Designing a minibinder against UDP-glucose 4-epimerase

The target is UDP-glucose 4-epimerase from Clostridia, possibly just one domain of it.

Target sequence: MKKVLVTGGAGFIGSHVVDRVIEEGHEVVILDNLSTGKVQNINVHARFYIADIRDKDIGDIFKIEKPDIVIHHAAQIDVQRSIKEPAFDGDINIIGTVNMLENCRKFGVDKFIYASSAAIYGTPVYLPVDEKHSIEPISYYGVSKYTPELYIKVYN

Starting binder sequence: MSEIEQTPGNTIIVDANGERVLLVQVDDGRWYAYDFNDGSEVVELADEDEALEFLVDAVIELVRR

The predicted pose of the binder on its target:
Amino acid sequence: MKKVLVTGGAGFIGSHVVDRVIEEGHEVVILDNLSTGKVQNINVHARFYIADIRDKDIGDIFKIEKPDIVIHHAAQIDVQRSIKEPAFDGDINIIGTVNMLENCRKFGVDKFIYASSAAIYGTPVYLPVDEKHSIEPISYYGVSKYTPELYIKVYN
Amino acid sequence: MSEIEQTPGNTIIVDANGERVLLVQVDDGRWYAYDFNDGSEVVELADEDEALEFLVDAVIELVRR
Repeated sequence: MKKVLVTGGAGFIGSHVVDRVIEEGHEVVILDNLSTGKVQNINVHARFYIADIRDKDIGDIFKIEKPDIVIHHAAQIDVQRSIKEPAFDGDINIIGTVNMLENCRKFGVDKFIYASSAAIYGTPVYLPVDEKHSIEPISYYGVSKYTPELYIKVYN
Repeated sequence: MSEIEQTPGNTIIVDANGERVLLVQVDDGRWYAYDFNDGSEVVELADEDEALEFLVDAVIELVRR
């Protein structure tokens, strides 16, 4: 049995991940600010914290819960909003993810699983995309979803 | 069925060890899945439900390791 923290666990994909992790016999903690997530998606067997991944006090949740694994789905996901508000997009997707990674390091989380985006490839040079495809985002959203992959590499 | 929920979209799952699985919907609506870790061929998926199931299965596999 592990304790798994799922950010974005009230969202479309995140809630299905939560359901399956609970089904596997693990304990789940959900962290979601409900900007796009929905209360009706929250699994009744999970502990739930309303919080933003950018909040300074996220560390208090890590201190209390001491998760073994973090699954990071919480993000700003609207490409058009990334065009209109690139700083907001970067603040959530880059700085928010860095805040999560720093807490993982500080509190000894064993594994960090990140939900990236195919937007990192930009306009595909060929289809289907494979491991040899260039990383060439053409949107701020693509940049903000790719940048954390670089942080994750260094974090190891 | 009522209004369709948001689809999985173009999602890549990455863990800290660099293991990567790609799920993408192309312009004509078809879904493709690729596991970068074993170099297996691209798998075409039948619909959004299979795409979601593939994505969740990939995450659960990473949890198990």

All structures and binding effects here are computed predictions, not laboratory measurements.

Step 1. Would T11W, D57Q and V59M tighten or loosen the binder's predicted grip on the target?

Result: Loosen it, so the starting design remains the incumbent. On the binder's helix, Q57 keeps only a hydrogen bond where D57 forms a salt bridge with target R20, and the longer M59 leaves target I71 for H73. W11, on the first strand, reaches target I13, H73 and A115, but the added bulk may not make up for the lost charge pairing and the altered helix fit.

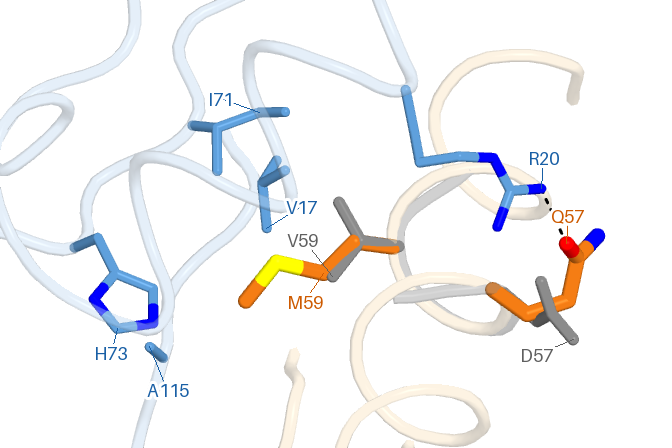
V59M and D57Q near target V17, R20, I71 and H73, with old side chains gray, new ones orange and target residues blue. Throughout, dashed lines are the polar contacts of just the one model drawn; the text follows the consensus of the predictions, so the two can differ.

Step 2. What is the predicted verdict on I12V, V42P and I60M: tighter, looser or the same?

Result: Much tighter, and this becomes the incumbent. The smaller V12 keeps the first strand's backbone bond to target S116 while giving up contact with A118, I120 and Y121. Binder V14 now rests against target Y114 and E149, so the trim may let the strand settle. P42 in a loop still meets target P128, and M60 on the helix still meets target R20, V21 and E24. No change can be credited alone.

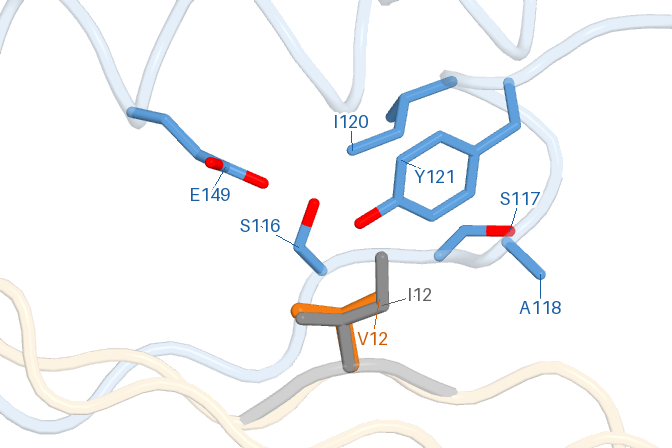
I12V beside target S116, S117, A118, I120 and Y121.

Step 3. Is predicted binding gained or reduced with Q6D and V59T?

Result: Neither; it is about unchanged, and the incumbent stays. D6, in the binder's N-terminal tail, touches target F12 as glutamine does. T59 holds on to target I71 but loses V17, while binder L52 and L55 pick up target I13. Threonine is close to valine in shape, which may be why it is tolerated.

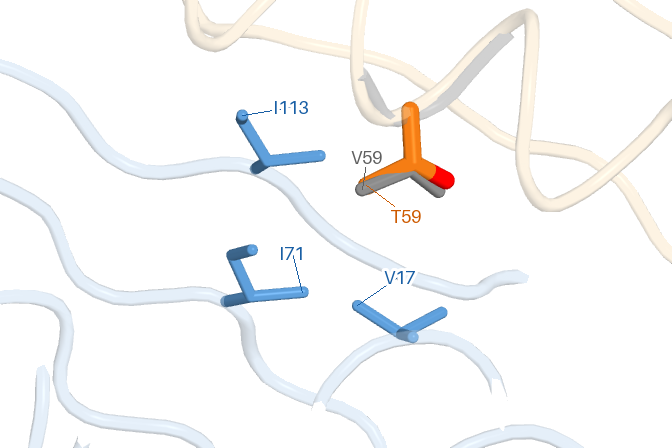
V59T with target V17, I71 and I113.

Step 4. Is the effect of Q6I, N10H and V12A on predicted affinity positive, negative or null?

Result: Strongly negative. I6 leaves target F12, and H10 loses the backbone bonds that tie the start of the first strand to target S117 and A118. A12 keeps its bond to target S116, but binder V14 comes away from target Y114 and E149. A less securely seated strand is a plausible cause.

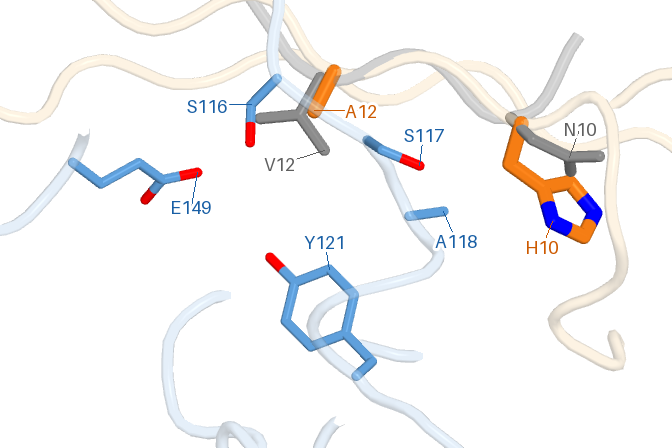
V12A and N10H near target S116, S117 and A118.

Step 5. In the prediction, do A16Q, R20Y and L52W help or hurt?

Result: Neither, and they are not kept. In the loop after the binder's first strand, Q16 loses a backbone bond to target N156, and Y20 gives up arginine's hydrogen bond to target Y121 and salt bridge with E149. On the helix, W52 spreads over target F12, I13 and H16, where leucine meets only H16. The wider hydrophobic contact may offset the polar losses.

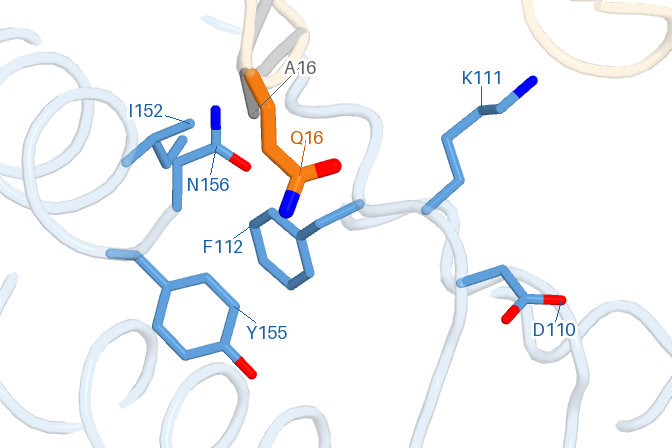
A16Q near target K111, F112, I152 and N156.

Step 6. Would the N10H and V59E variant be expected to bind less well than the incumbent?

Result: Yes, less well. This time H10 preserves the backbone bonds to target S117 and A118, so histidine does not necessarily break them. E59 abandons target V17 and I71 to hydrogen bond with H73, and binder V63 loses its bond to target K111. A charged group in this hydrophobic spot is the likelier culprit, though it is not tested alone.

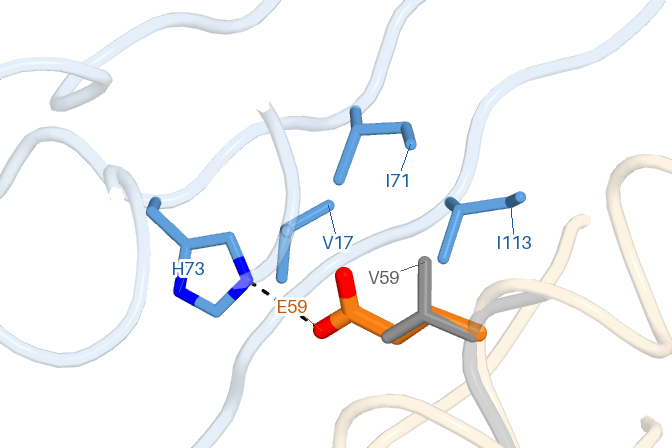
V59E among target V17, I71, H73 and I113.

Step 7. Would P8E, A16P and M60I tighten or loosen the modelled grip?

Result: Loosen it greatly. In the tail, E8 loses proline's contact with target F12. P16 keeps a backbone bond to target N156, but its rigid ring may strain the end of the strand, and binder V14 leaves target Y114. I60 restores the starting residue and meets the same target R20, V21 and E24 as methionine, so the contacts do not reveal its share.

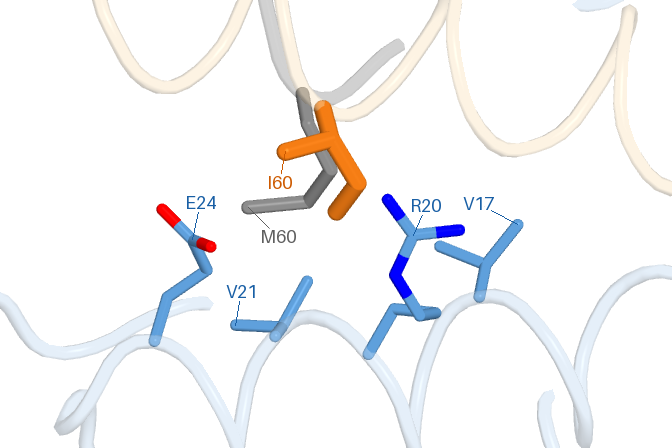
M60I facing target V17, R20, V21 and E24.

Step 8. What is the computed verdict on D15V and V59I: tighter, looser or the same?

Result: Much looser. I59 meets target V17 and I71 just as valine does, but the pose shifts. Binder position 15, previously at the fringe, now pairs its backbone with target Y114, and binder I13 replaces V12 as the partner of target S116. Binder N10 also loses its bond to target A118. The strand appears to slip by one residue, perhaps because valine at 15 favors turning toward the target.

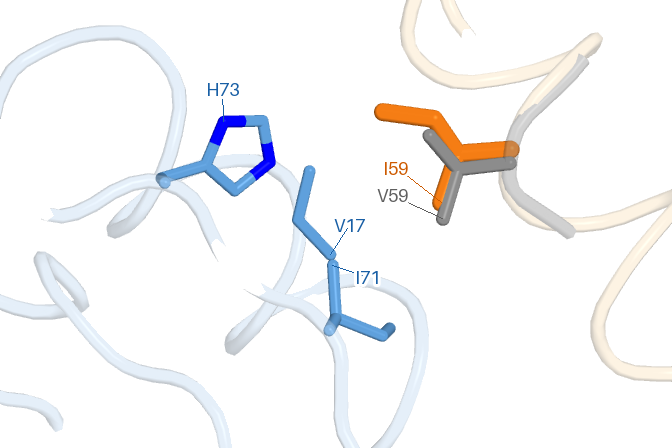
V59I with target V17, I71 and H73.

Step 9. Is binding predicted to be gained or reduced with Q6D, L23V and Y34K?

Result: Gained, and all are carried into the new incumbent. On the binder's third strand, K34 trades tyrosine's contacts with target P128 and V129 for a salt bridge with E131, a natural match for this acidic loop. D6 hydrogen bonds to the backbone of target F12 and touches I77, while position 23 on the second strand has no lasting contact before or after. Since Q6D brings no gain in step 3, the lysine is a plausible but unproven contributor.

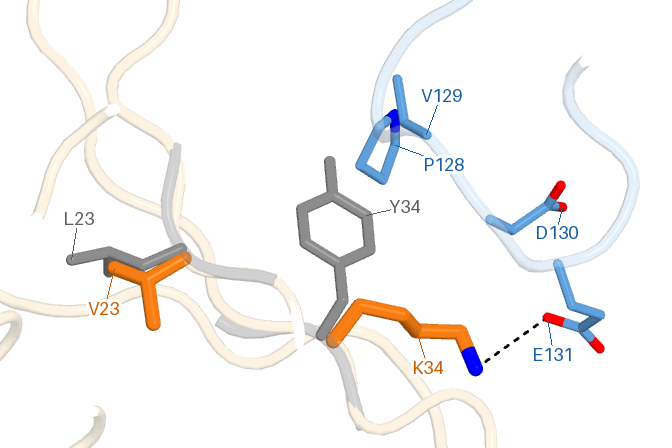
Y34K and L23V near target P128, V129, D130 and E131.

Step 10. Is the effect of I4V, F36Y and R64E on computed affinity positive, negative or null?

Result: Roughly null, so the incumbent stands. Position 4 in the tail only grazes target I77 either way, and Y36, in a loop, keeps target V129 and E131 but loses D130. At the helix end, E64 turns a salt bridge with target E24 into a like-charge encounter, yet escapes the positive target R20 and hydrogen bonds to H26. These trades may cancel.

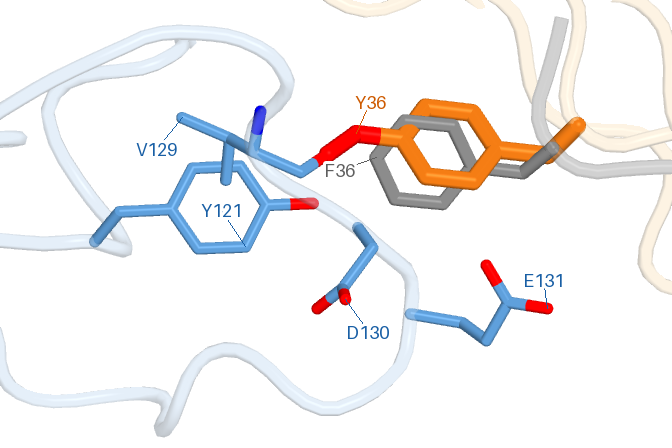
F36Y near target Y121, V129, D130 and E131.

Step 11. Are D15P, K34H and L52M predicted to help or hurt?

Result: They hurt. H34 touches target D130 but forfeits the salt bridge with E131, as might be expected of a shorter, mostly neutral side chain. P15 stays at the fringe, though proline generally suits strands poorly. M52 adds target I13 to its contacts with F12 and H16, without rescuing the set.

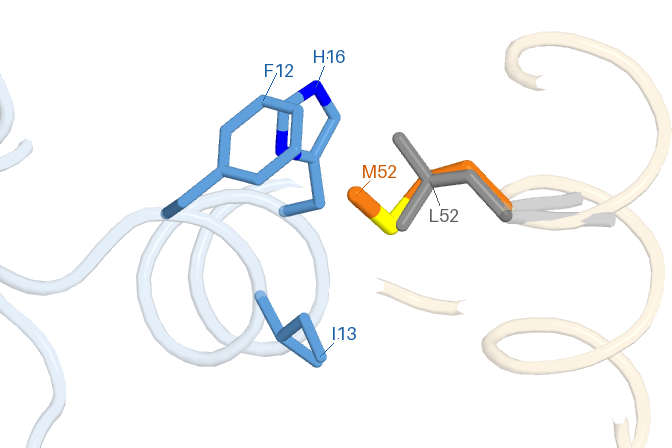
L52M beside target F12, I13 and H16.

Step 12. Would the E3R and N17D variant bind less well than the incumbent in the model?

Result: No, it would bind better, and it becomes the incumbent. Where E3 only brushes target V79, R3 lies against it and pairs backbone to backbone, anchoring the tail. D17 gives a previously unengaged loop position a hydrogen bond to target N156, and binder V14 regains target Y114. The arginine forms no salt bridge, so any benefit from it may lie in how the tail sits.

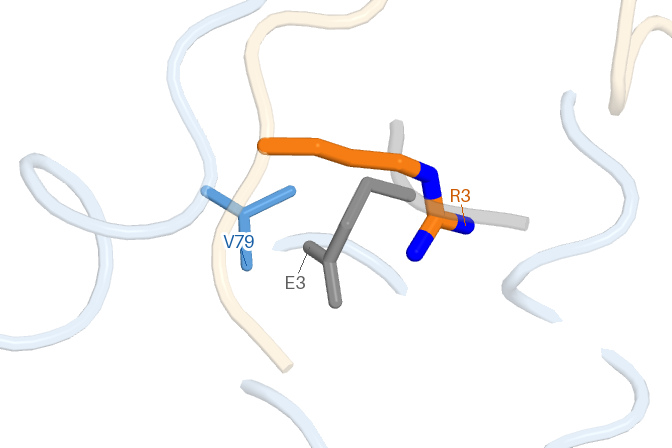
E3R at target V79, with the old binder laid onto the new pose.

Step 13. Would D6V, T7Q and L52W tighten or loosen the predicted grip?

Result: Loosen it greatly. V6 barely holds target I77, Q7 makes no lasting contact, and the tail loses R3's bond to target V79 and I4's contacts with target I77 and D78. W52 keeps target F12 and I13 but loses H16. Because tryptophan there is tolerated in step 5, the displaced tail seems the better explanation.

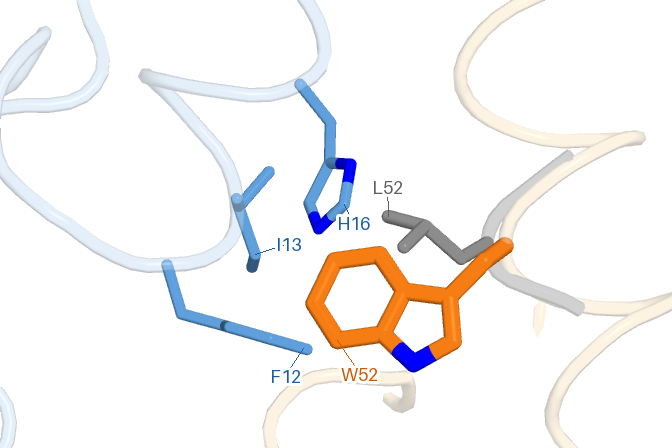
L52W beside target F12, I13 and H16.

Step 14. What is the modelled verdict on N10D, V14A and L52H: tighter, looser or the same?

Result: Much looser, with a shifted pose. D10 loses the bonds to target S117 and A118. A14 keeps its backbone pairing but is too small to fill the space by target Y114 and E149, and the polar H52 retains only target I13, losing F12 and H16. The tail also lets go of target I77 to V79, so the blame may be shared.

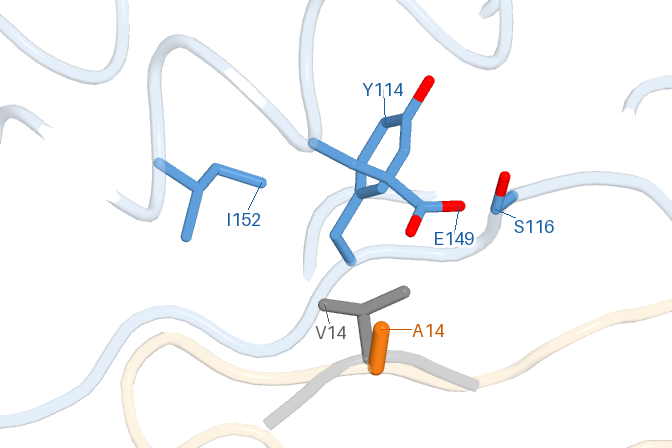
V14A near target Y114, S116, E149 and I152.

Step 15. Is computed binding gained or reduced with E19M and Y32W?

Result: Reduced. W32, on the third strand, lies against target P128 as tyrosine does, finding no new partner. M19 removes the loop's salt bridge with target K153 and makes no lasting contact in return, a likely cost. Binder R3 and E5 also lose bonds to target V79 and Y141, for no evident reason.

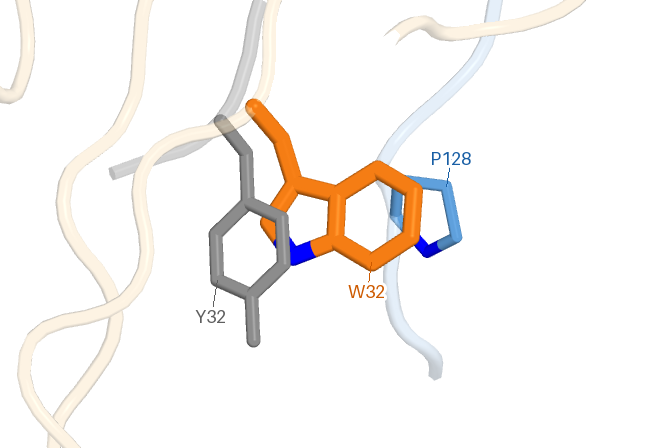
Y32W beside target P128.

Step 16. Is the effect of D6Q and Y32D on predicted affinity positive, negative or null?

Result: Strongly negative. Q6 still touches target I77, but binder E5 loses its bonds to target I77 and S117, and R3 its bond to target V79. D32 hardly reaches target P128. Aromatic rings stack well on proline and a small carboxylate cannot, so both the missing ring and the loosened tail may matter.

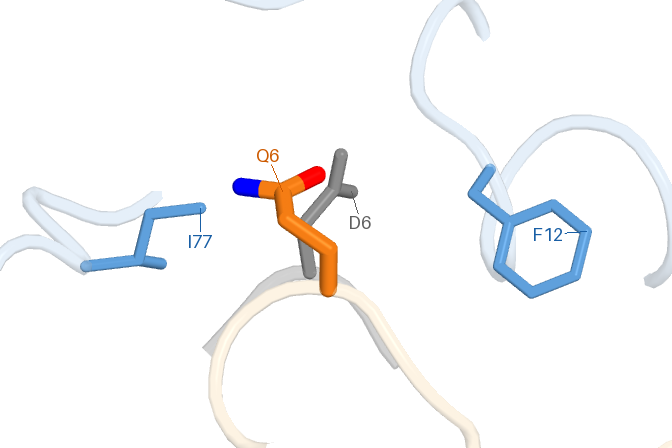
D6Q near target F12 and I77.

Step 17. Are N10Y and V14A expected to help or hurt binding?

Result: They hurt badly, and the pose shifts. Y10 moves to target I13, leaving the backbone bonds to S117 and A118 unmade. A14 now loses even its backbone pairing with target Y114, and the tail releases target I77 to V79. Altering both ends of this paired stretch seems to unseat the strand.

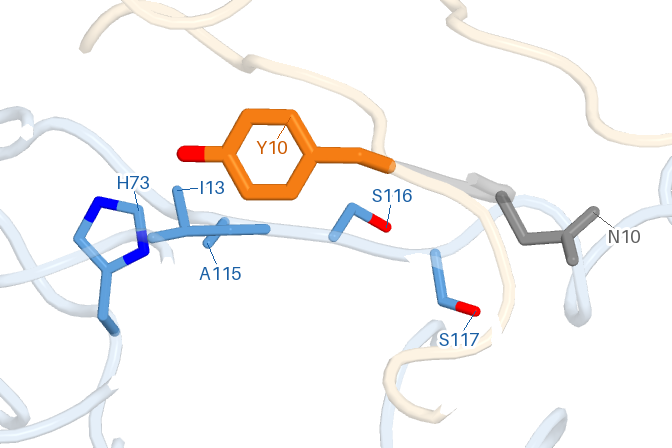
N10Y near target I13, H73, A115 and S117, with the old binder laid onto the new pose.

Step 18. Would the D15E, R20Y and K34R variant be predicted to bind less well than the incumbent?

Result: Yes, less well. E15 remains peripheral. Binder Y20 again drops the links to target Y121 and E149, this time without a larger residue at 52 to compensate as it may in step 5. R34 keeps touching target D130 but misses the salt bridge with E131, suggesting that positive charge alone is not enough. The tail loses backbone bonds too.

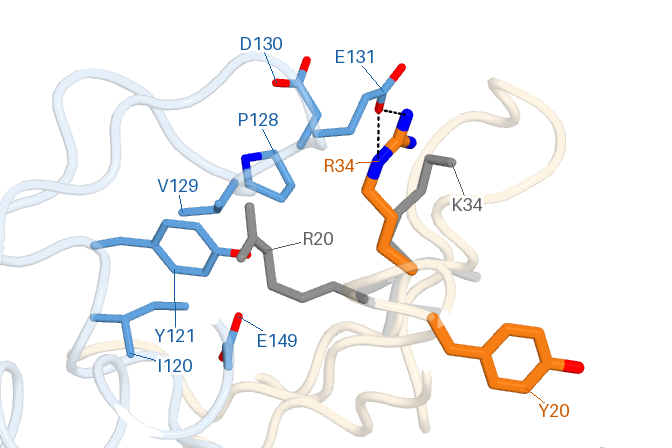
K34R and R20Y near target Y121, D130, E131 and E149.

Step 19. Would D6Y, A16I and A33R tighten or loosen the computed grip?

Result: Loosen it greatly. I16 adds contacts and backbone bonds with target F112 and N156, while R33, on the third strand, finds no partner. Y6 leaves target I77 for A119, and binder R3 and I4 lose their hold on target I77 to V79. The tail's loss may outweigh the loop's gain.

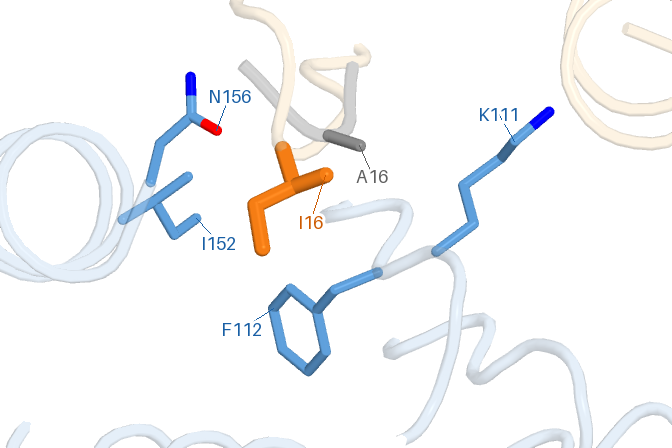
A16I among target K111, F112, I152 and N156.

The best design overall is the incumbent from step 12, predicted to bind far better than the start, with a confidently modelled interface. It carries E3R, Q6D, I12V, N17D, L23V, Y34K, V42P and I60M.

Final binder sequence: MSRIEDTPGNTVIVDADGERVLVVQVDDGRWYAKDFNDGSEPVELADEDEALEFLVDAVMELVRR

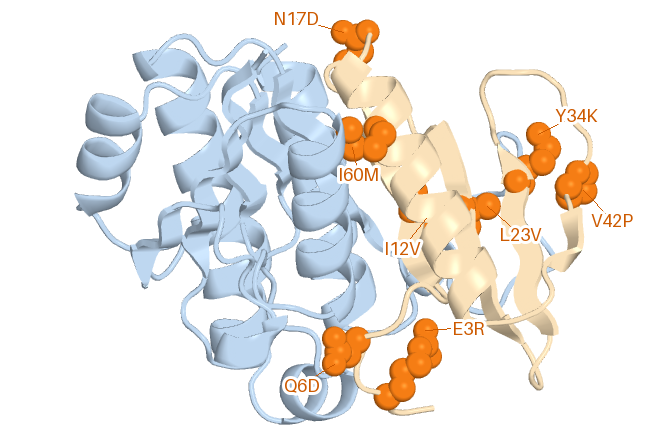
The whole final complex, with the target pale blue, the binder pale orange and side chains that differ from the start as orange spheres.

What does this target want from a binder? The predictions favor a strand paired with target Y114 to A118, with asparagine at binder position 10 and valines at 12 and 14. They also favor a tail running along target I77 to V79, with R3, I4, E5 and D6, followed by P8 against target F12. The tail's hold looks fragile, since R3's bond disappears even after distant changes.

On the binder's helix, the predictions favor hydrophobic residues at 52, 55, 56 and 60 against target F12 to V21, a compact uncharged residue at 59 by target I71, and D57 opposite target R20. Around the edges, they favor binder K34 for target E131, E19 for target K153, R20 for target E149, D17 for target N156, and an aromatic ring at 32 for target P128.

Sets that put alanine at binder 12 or 14, proline at 15 or 16, valine at 15, a hydrophobic residue at 6, or a long or charged one at 59 all fare worse in the predictions. Because changes always come in groups, these are tendencies, but extra contacts rarely seem to repay a disturbed strand or tail.